The target was a putative quinol monooxygenase from Enterococcus viikkiensis.

Target sequence: MIIVNAKFQVKPEKRDEFLSDIKKLITYTKAELGNLTYDLYQETEDENSFMMVENWEDESSAQAHSQSLPFLEFSEKVASYSARKPELKVARMN

Starting minibinder sequence: MEDYFDAYFRLASLLIENSDKLSKEDRRAYFRKANLAIEDHNDDPEKAARKIEEIIEKLEEYLEQ

Here is the predicted structure of the unmutated complex.
């Protein structure tokens, strides 16, 4: 199992656009083969800070997601939302 | 577990984290190079990993200007 955490710090004026766009990505991703979890969380102390928690069955599933058209389209817009560069971390569970 | 996946994930992470310096076309080109390395070395995942690491090195040079 592959765990991915993606942290986003968004500009206040872009937050609604970010949420609208990422909701579409969430809907697509939950239907992808090998996706186990794909849920967005908001920080309780900062309404502009978000964490995507992702669980994937295997490396191939996570790899396919990173190259999917919906992901590439969303990620093209990430810089426009971001107050800081996003941070991605990966862990494996055997 | 695929021997090249660590290198692949590093590449993917760099492409996402530096989207302010990379167009969609740039990111697609890097993914295409990684896919070709995996396909060309299907029977040698360690060589695929080394080819992807070479791609990462070129990307890092570009990002540093």

All structures and binding changes described here were computational predictions, not measurements.

Step 1 introduced D6E, Y8F, F31M and N35R into the binder. This variant was predicted to be a weaker binder than the starting design, which remained the incumbent. Originally, D6 formed a salt bridge with target R92, Y8 hydrogen-bonded to target S66 and Q67, F31 lay against target Q67 and L72, and N35 hydrogen-bonded to target Q67. The variant could not be placed reliably, so its own contacts were unknown.

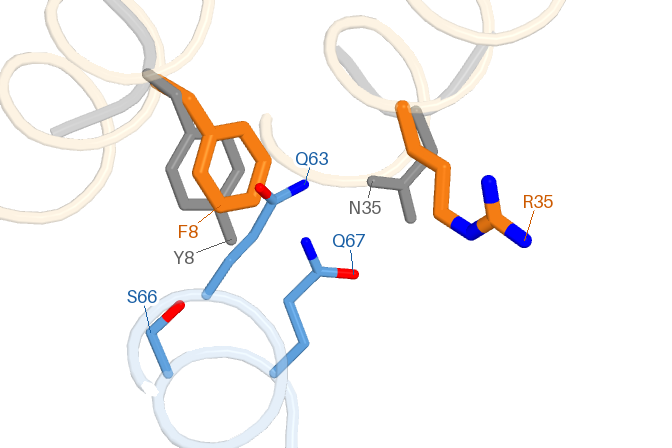
Y8F and N35R overlaid on the earlier pose near target Q63, S66 and Q67, with old side chains gray, new ones orange and target residues blue. The close-ups each come from a single predicted structure, whose polar contacts are dashed; the description keeps to bonds found in a majority of the models.

Step 2 combined F5N, Y8Q, S13M and F31L: predicted binding deteriorated, and the incumbent stayed. No dependable binding mode emerged. Binder F5, Y8 and F31 had rested against target E59, Q63 and L72, respectively, so the loss of aromatic surface was a plausible cause.

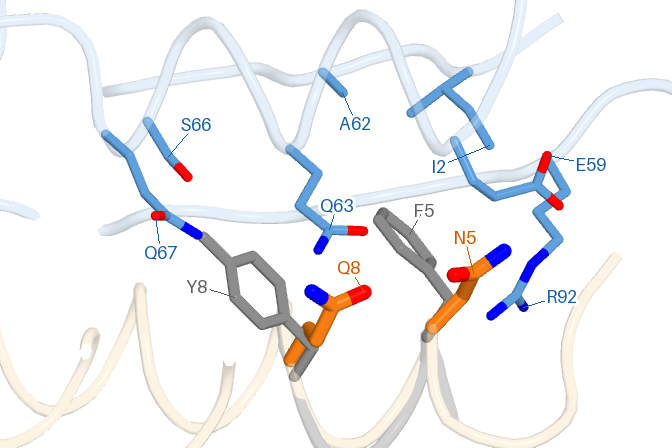
F5N and Y8Q overlaid on the earlier pose near target E59, Q63, S66 and Q67.

In the D3S/S13A variant of step 3, the binder's modelled hold on the target was stronger, and it became the incumbent. Position 3 had no persistent contact, and position 13 only grazed target L88, before and after. Binder M1 newly met target E59, but the contacts did not clearly explain the gain.

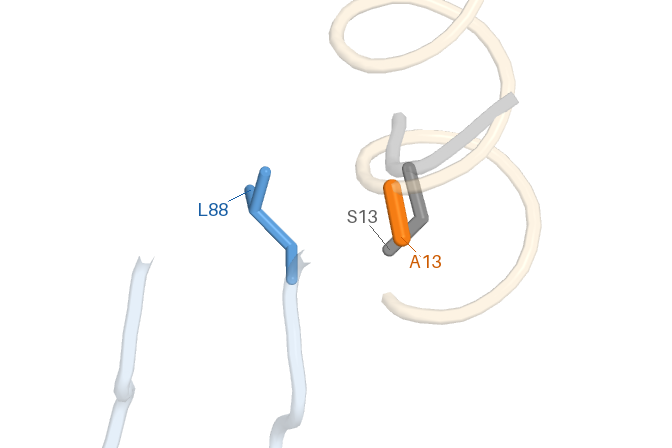
S13A beside target L88.

The step 4 variant, F5L/S23A/R27K, was predicted to be a much weaker binder than the incumbent and was discarded. R27, in binder helix 2, had hydrogen-bonded to target S75 and the L72 backbone and formed a salt bridge with target E76. Lysine kept that charge, while leucine shrank position 5. Without a reliable pose, the responsible substitution could not be identified.

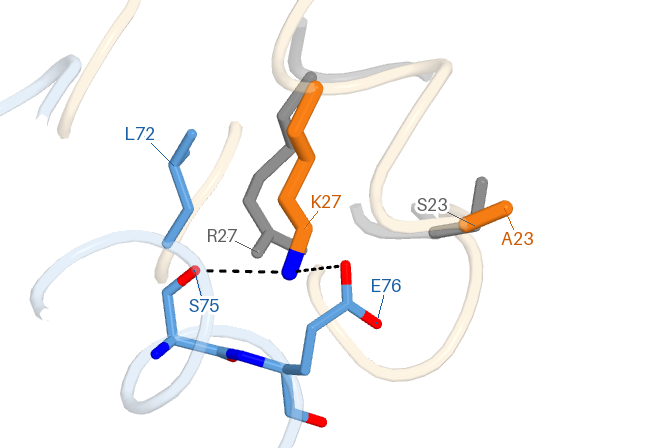
R27K and S23A near target L72, S75 and E76.

Step 5 combined M1S, Y8F, S19G and A49L: computed binding deteriorated sharply, leaving the incumbent in place. Binder M1 had touched target E59 and R92, and S19 had hydrogen-bonded to the target S75 backbone. A49, in helix 3, had no lasting target contact, so leucine there might have disturbed the binder's own fold. The variant's placement was uncertain.

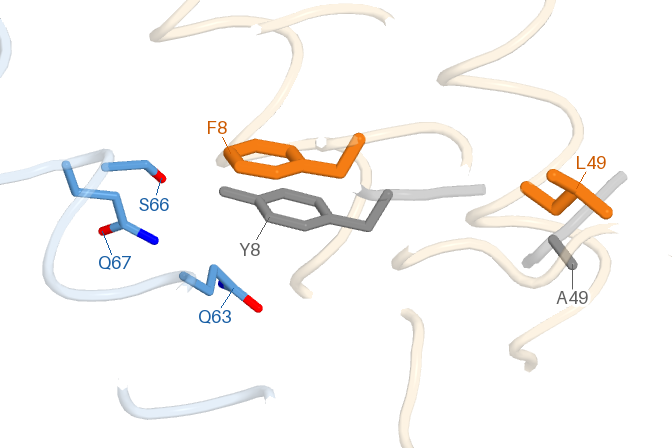
Y8F and A49L, with target Q63, S66 and Q67.

In the Y8F/S19G/R27I variant of step 6, the predicted hold was essentially unchanged, and the incumbent was kept. Binder F8 still lay against target Q63 and S66, G19 brushed target A79, and I27 rested on target E76. The polar bonds of the replaced side chains thus appeared dispensable, perhaps partly because binder R28 took over the salt bridge to target E76.

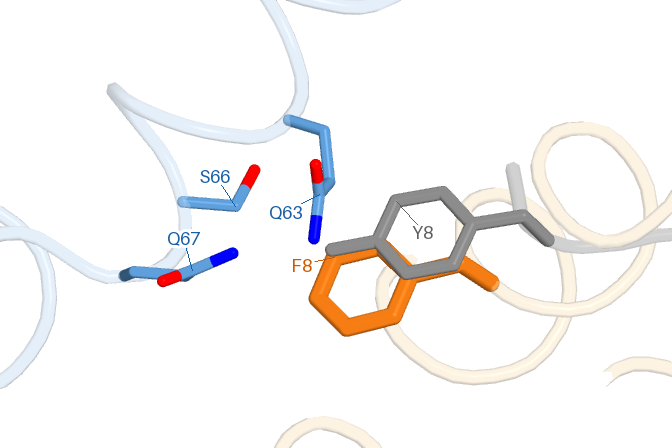
Y8F beside target Q63, S66 and Q67.

The step 7 variant, L11A/A12K/R27I, was predicted to be a much stronger binder and became the incumbent. Binder position 11 stayed clear of the target, and I27 again traded polar bonds for packing against target E76. Whereas A12 had made no steady contact, K12 reached from helix 1 to target F71 and L88 and hydrogen-bonded to target S66. Binder F5 also gained target A62 and V90. Lysine's long hydrocarbon stem and polar tip suited this mixed surface, making A12K the likeliest contributor, although it was not tested alone.

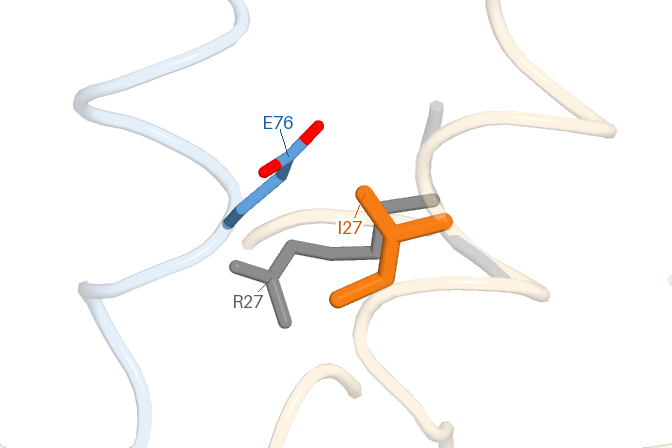
R27I beside target E76, with the old binder overlaid on the new pose.

Step 8 paired I16E with N18D: predicted binding fell steeply, no credible pose was found, and the incumbent stood. Binder I16 had occupied a largely nonpolar patch formed by target F71, S75, P86 and L88, where a carboxylate would probably be costly to bury. N18 had hydrogen-bonded to target K85, and any attraction between aspartate and that lysine did not rescue the pair.

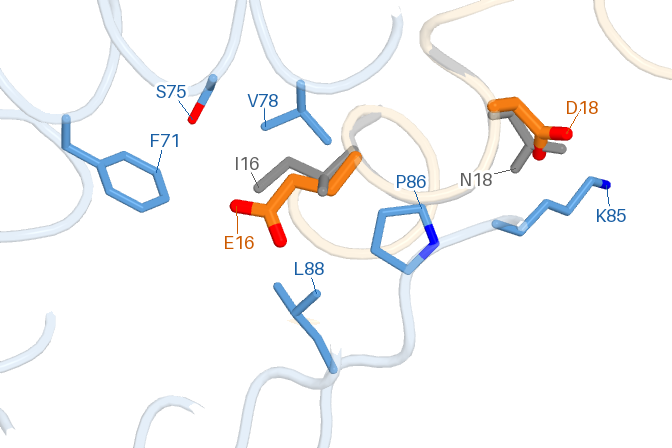
I16E and N18D overlaid on the earlier pose near target F71, K85, P86 and L88.

In the D6N/A13G/K24E/F31L variant of step 9, the modelled hold was far weaker, and the substitutions were dropped. The complex was poorly defined, but several causes were plausible. D6N removed the charge paired with target R92, A13G could have loosened helix 1, K24E put an acid beside target E76, and F31L removed the ring lying against target F71, L72 and S75.

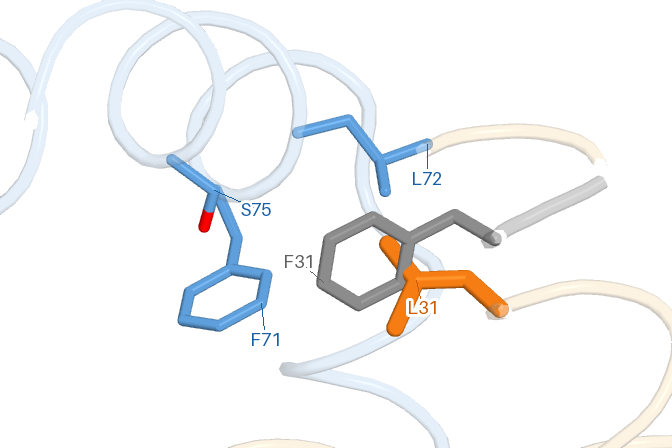
F31L near target F71, L72 and S75.

The step 10 variant, Y8Q/I16M, was predicted to be a much weaker binder and was not retained. Binder Y8 had covered target Q63, S66 and Q67, but glutamine kept only Q63. M16 still reached target F71 and L88, and added V78, but lost S75 and P86. Both replacements were more flexible, which may have loosened the fit.

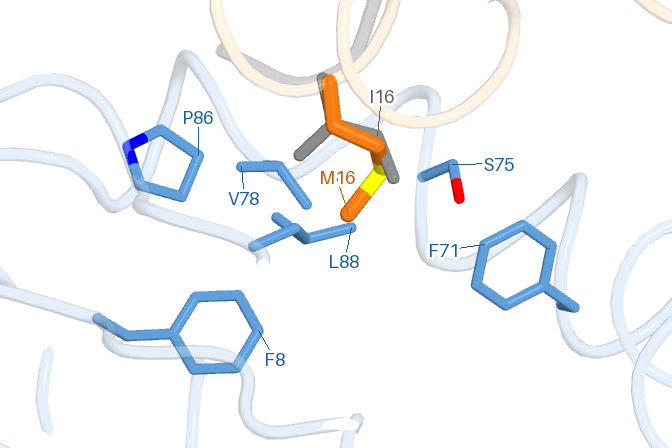
I16M among target F71, S75, V78, P86 and L88.

Step 11 combined S3R, K12R and R28Q: computed binding deteriorated greatly, and the incumbent remained. No trustworthy pose resulted. Arginine's broader head may have fitted poorly where binder K12 had lain among target S66, F71 and L88. R28Q also gave up the salt bridge to target E76, and S3R added positive charge near target R92.

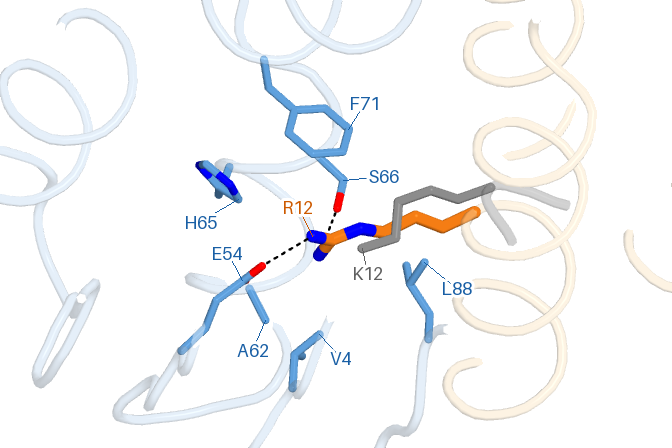
K12R near target H65, S66, F71 and L88.

In the L15I/K24P/E39N/E64N variant of step 12, the predicted hold was stronger, and it became the incumbent. Binder N39 gained a hydrogen bond to target Q67, while P24 kept the contact with target E76, and positions 15 and 64 stayed off the interface. Helix 2 made further contacts, including binder R28 with target L72 and binder I38 with target Q63, although helix 1 gave some up. Proline may have steadied the start of helix 2, but individual contributions were unresolved.

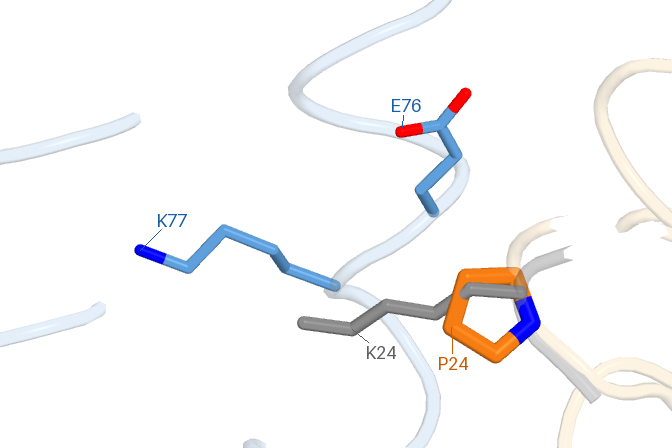
K24P beside target E76 and K77.

The step 13 variant, F5G/F9W/I16L/I38V, was predicted to be a weaker binder and was set aside. Binder F5 had spanned target I2, E59, A62, Q63 and V90, an area glycine could hardly touch. W9 picked up target I2 and A62 and hydrogen-bonded to target E59, perhaps compensating in part. L16 gained target F71 but lost P86 and L88, while V38 kept target Q63.

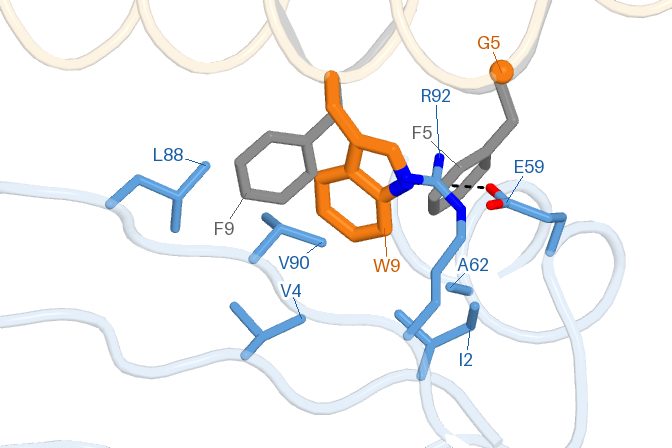
F9W and F5G near target I2, V4, E59, A62 and V90.

Step 14 paired Y8S with I27T: predicted binding dropped markedly, so the incumbent was kept. Binder S8 hydrogen-bonded to target Q63 but no longer covered S66, and T27 only skimmed target S75 and E76. Binder K12 also lost target F71 and L88. Small polar side chains apparently could not replace the lost packing.

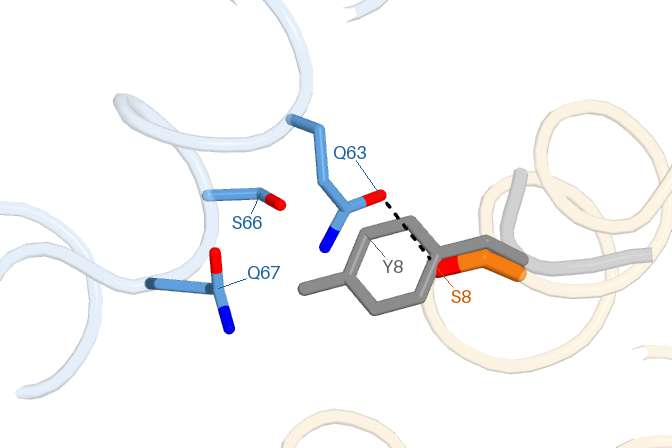
Y8S beside target Q63, S66 and Q67.

In the Y4G/F5L/D6Y/F31L variant of step 15, the computed hold was far weaker, and the incumbent stayed. Binder Y4 had scarcely met the target, but the other substitutions removed the salt bridge to target R92 and the rings lying against target V90 and F71. Leucine may have been too small for those sites, though no reliable pose was available to check.

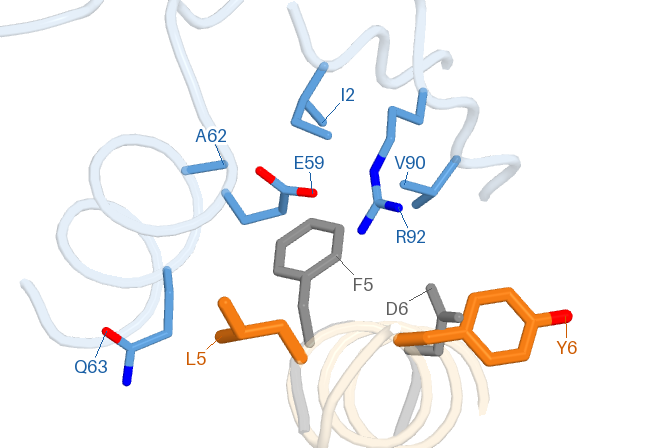
F5L and D6Y near target I2, E59, A62, V90 and R92.

The step 16 variant, Y4Q/R32I, was predicted to bind about as well as the incumbent and was not adopted. Binder Y4 had only brushed target E59, and Q4, R32 and I32 made no steady contact. Binder F5 shifted from target I2, A62 and V90 toward S60 with little apparent net cost.

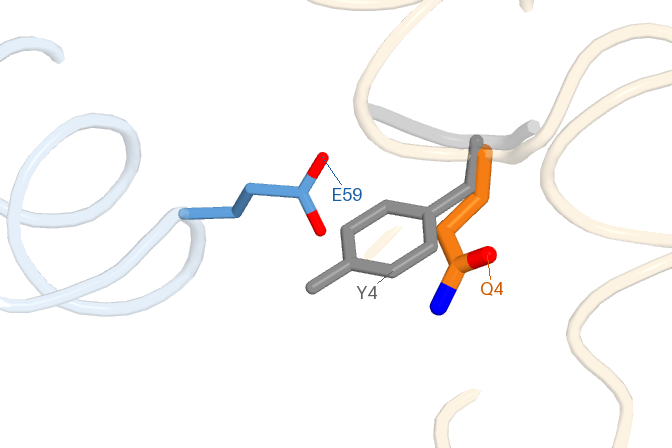
Y4Q beside target E59.

Step 17 combined Y4N, I16H, R28Y and F31V: modelled binding deteriorated severely, and the incumbent remained. The binder's position was indeterminate. Histidine brought polarity to the site by target P86 and L88, tyrosine could not form the salt bridge to target E76, and valine offered less surface to target F71 and L72. Any of these could have contributed.

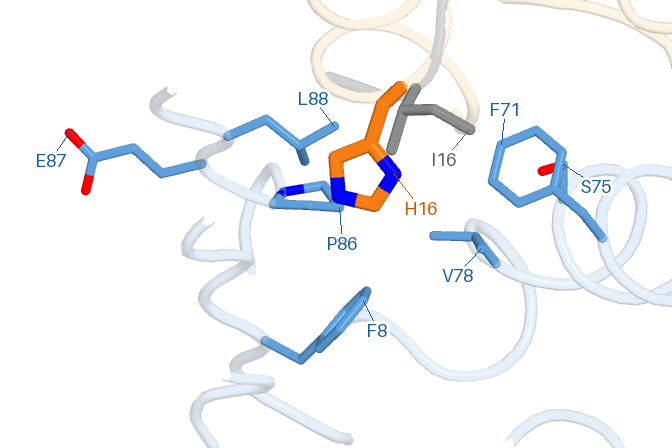
I16H overlaid on the earlier pose near target F71, S75, P86 and L88.

In the F5N/Y8N/F9W variant of step 18, the predicted hold was much weaker, and it was discarded. Binder N5 hydrogen-bonded to target Q63 but lost I2, A62 and V90, and N8 merely grazed target Q63. W9 again hydrogen-bonded to target E59, yet binder W9, K12 and I16 all lacked contact with target L88. The new polar bonds seemed a poor exchange for nonpolar packing.

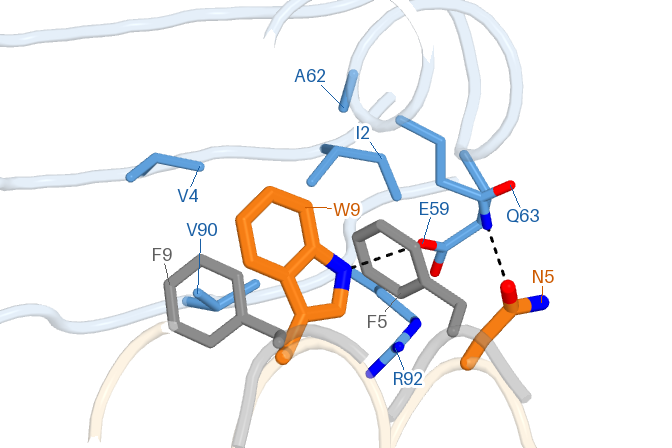
F9W and F5N near target V4, E59, A62, Q63 and V90.

The step 19 variant, Y8F/K58Q, was predicted to be much the same as the incumbent in binding and did not replace it. Binder F8 lay against target Q63 and S66 as tyrosine had, and position 58 stayed away from the target. As in step 6, the ring appeared to matter more than its hydroxyl.

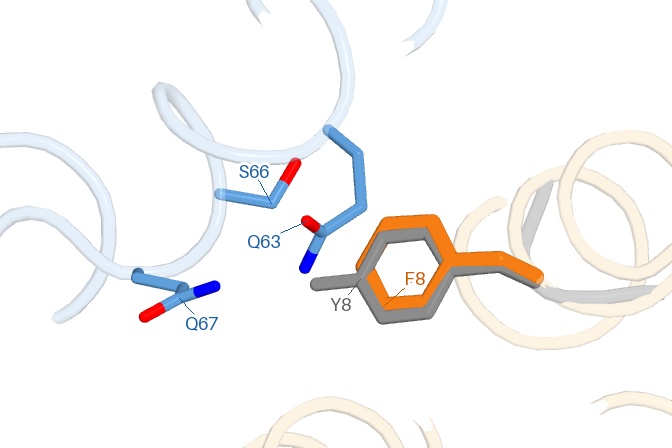
Y8F next to target Q63, S66 and Q67.

The best design was that of step 12, carrying D3S, L11A, A12K, S13A, L15I, K24P, R27I, E39N and E64N. It had a confidently modelled interface and was predicted to bind far better than the starting design.

Final sequence: MESYFDAYFRAKALIIENSDKLSPEDIRAYFRKANLAINDHNDDPEKAARKIEEIIEKLEEYLNQ

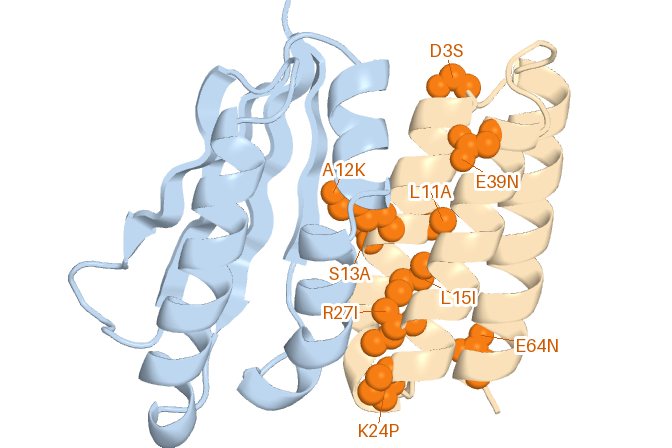
The final complex, with the target pale blue, the binder pale orange and side chains differing from the start as orange spheres.

The predictions favored close packing by binder helices 1 and 2, though most evidence came from combined substitutions. In helix 1, they favored phenylalanines at 5 and 9 over target I2, V4, A62 and V90, tyrosine or phenylalanine at 8 against target Q63 and S66, lysine at 12 reaching target S66, F71 and L88, and isoleucine at 16 by target P86 and L88. In helix 2, they favored proline at 24 and isoleucine at 27 near target E76, and phenylalanine at 31 against target F71 and L72. Polar partners completed the interface: binder D6 with target R92, D20 with target K85, R28 with target E76 and N39 with target Q67. The predictions disfavored variants that shrank the aromatic residues at 5, 8 or 31, replaced I16, or traded packing for hydrogen bonds from short polar side chains.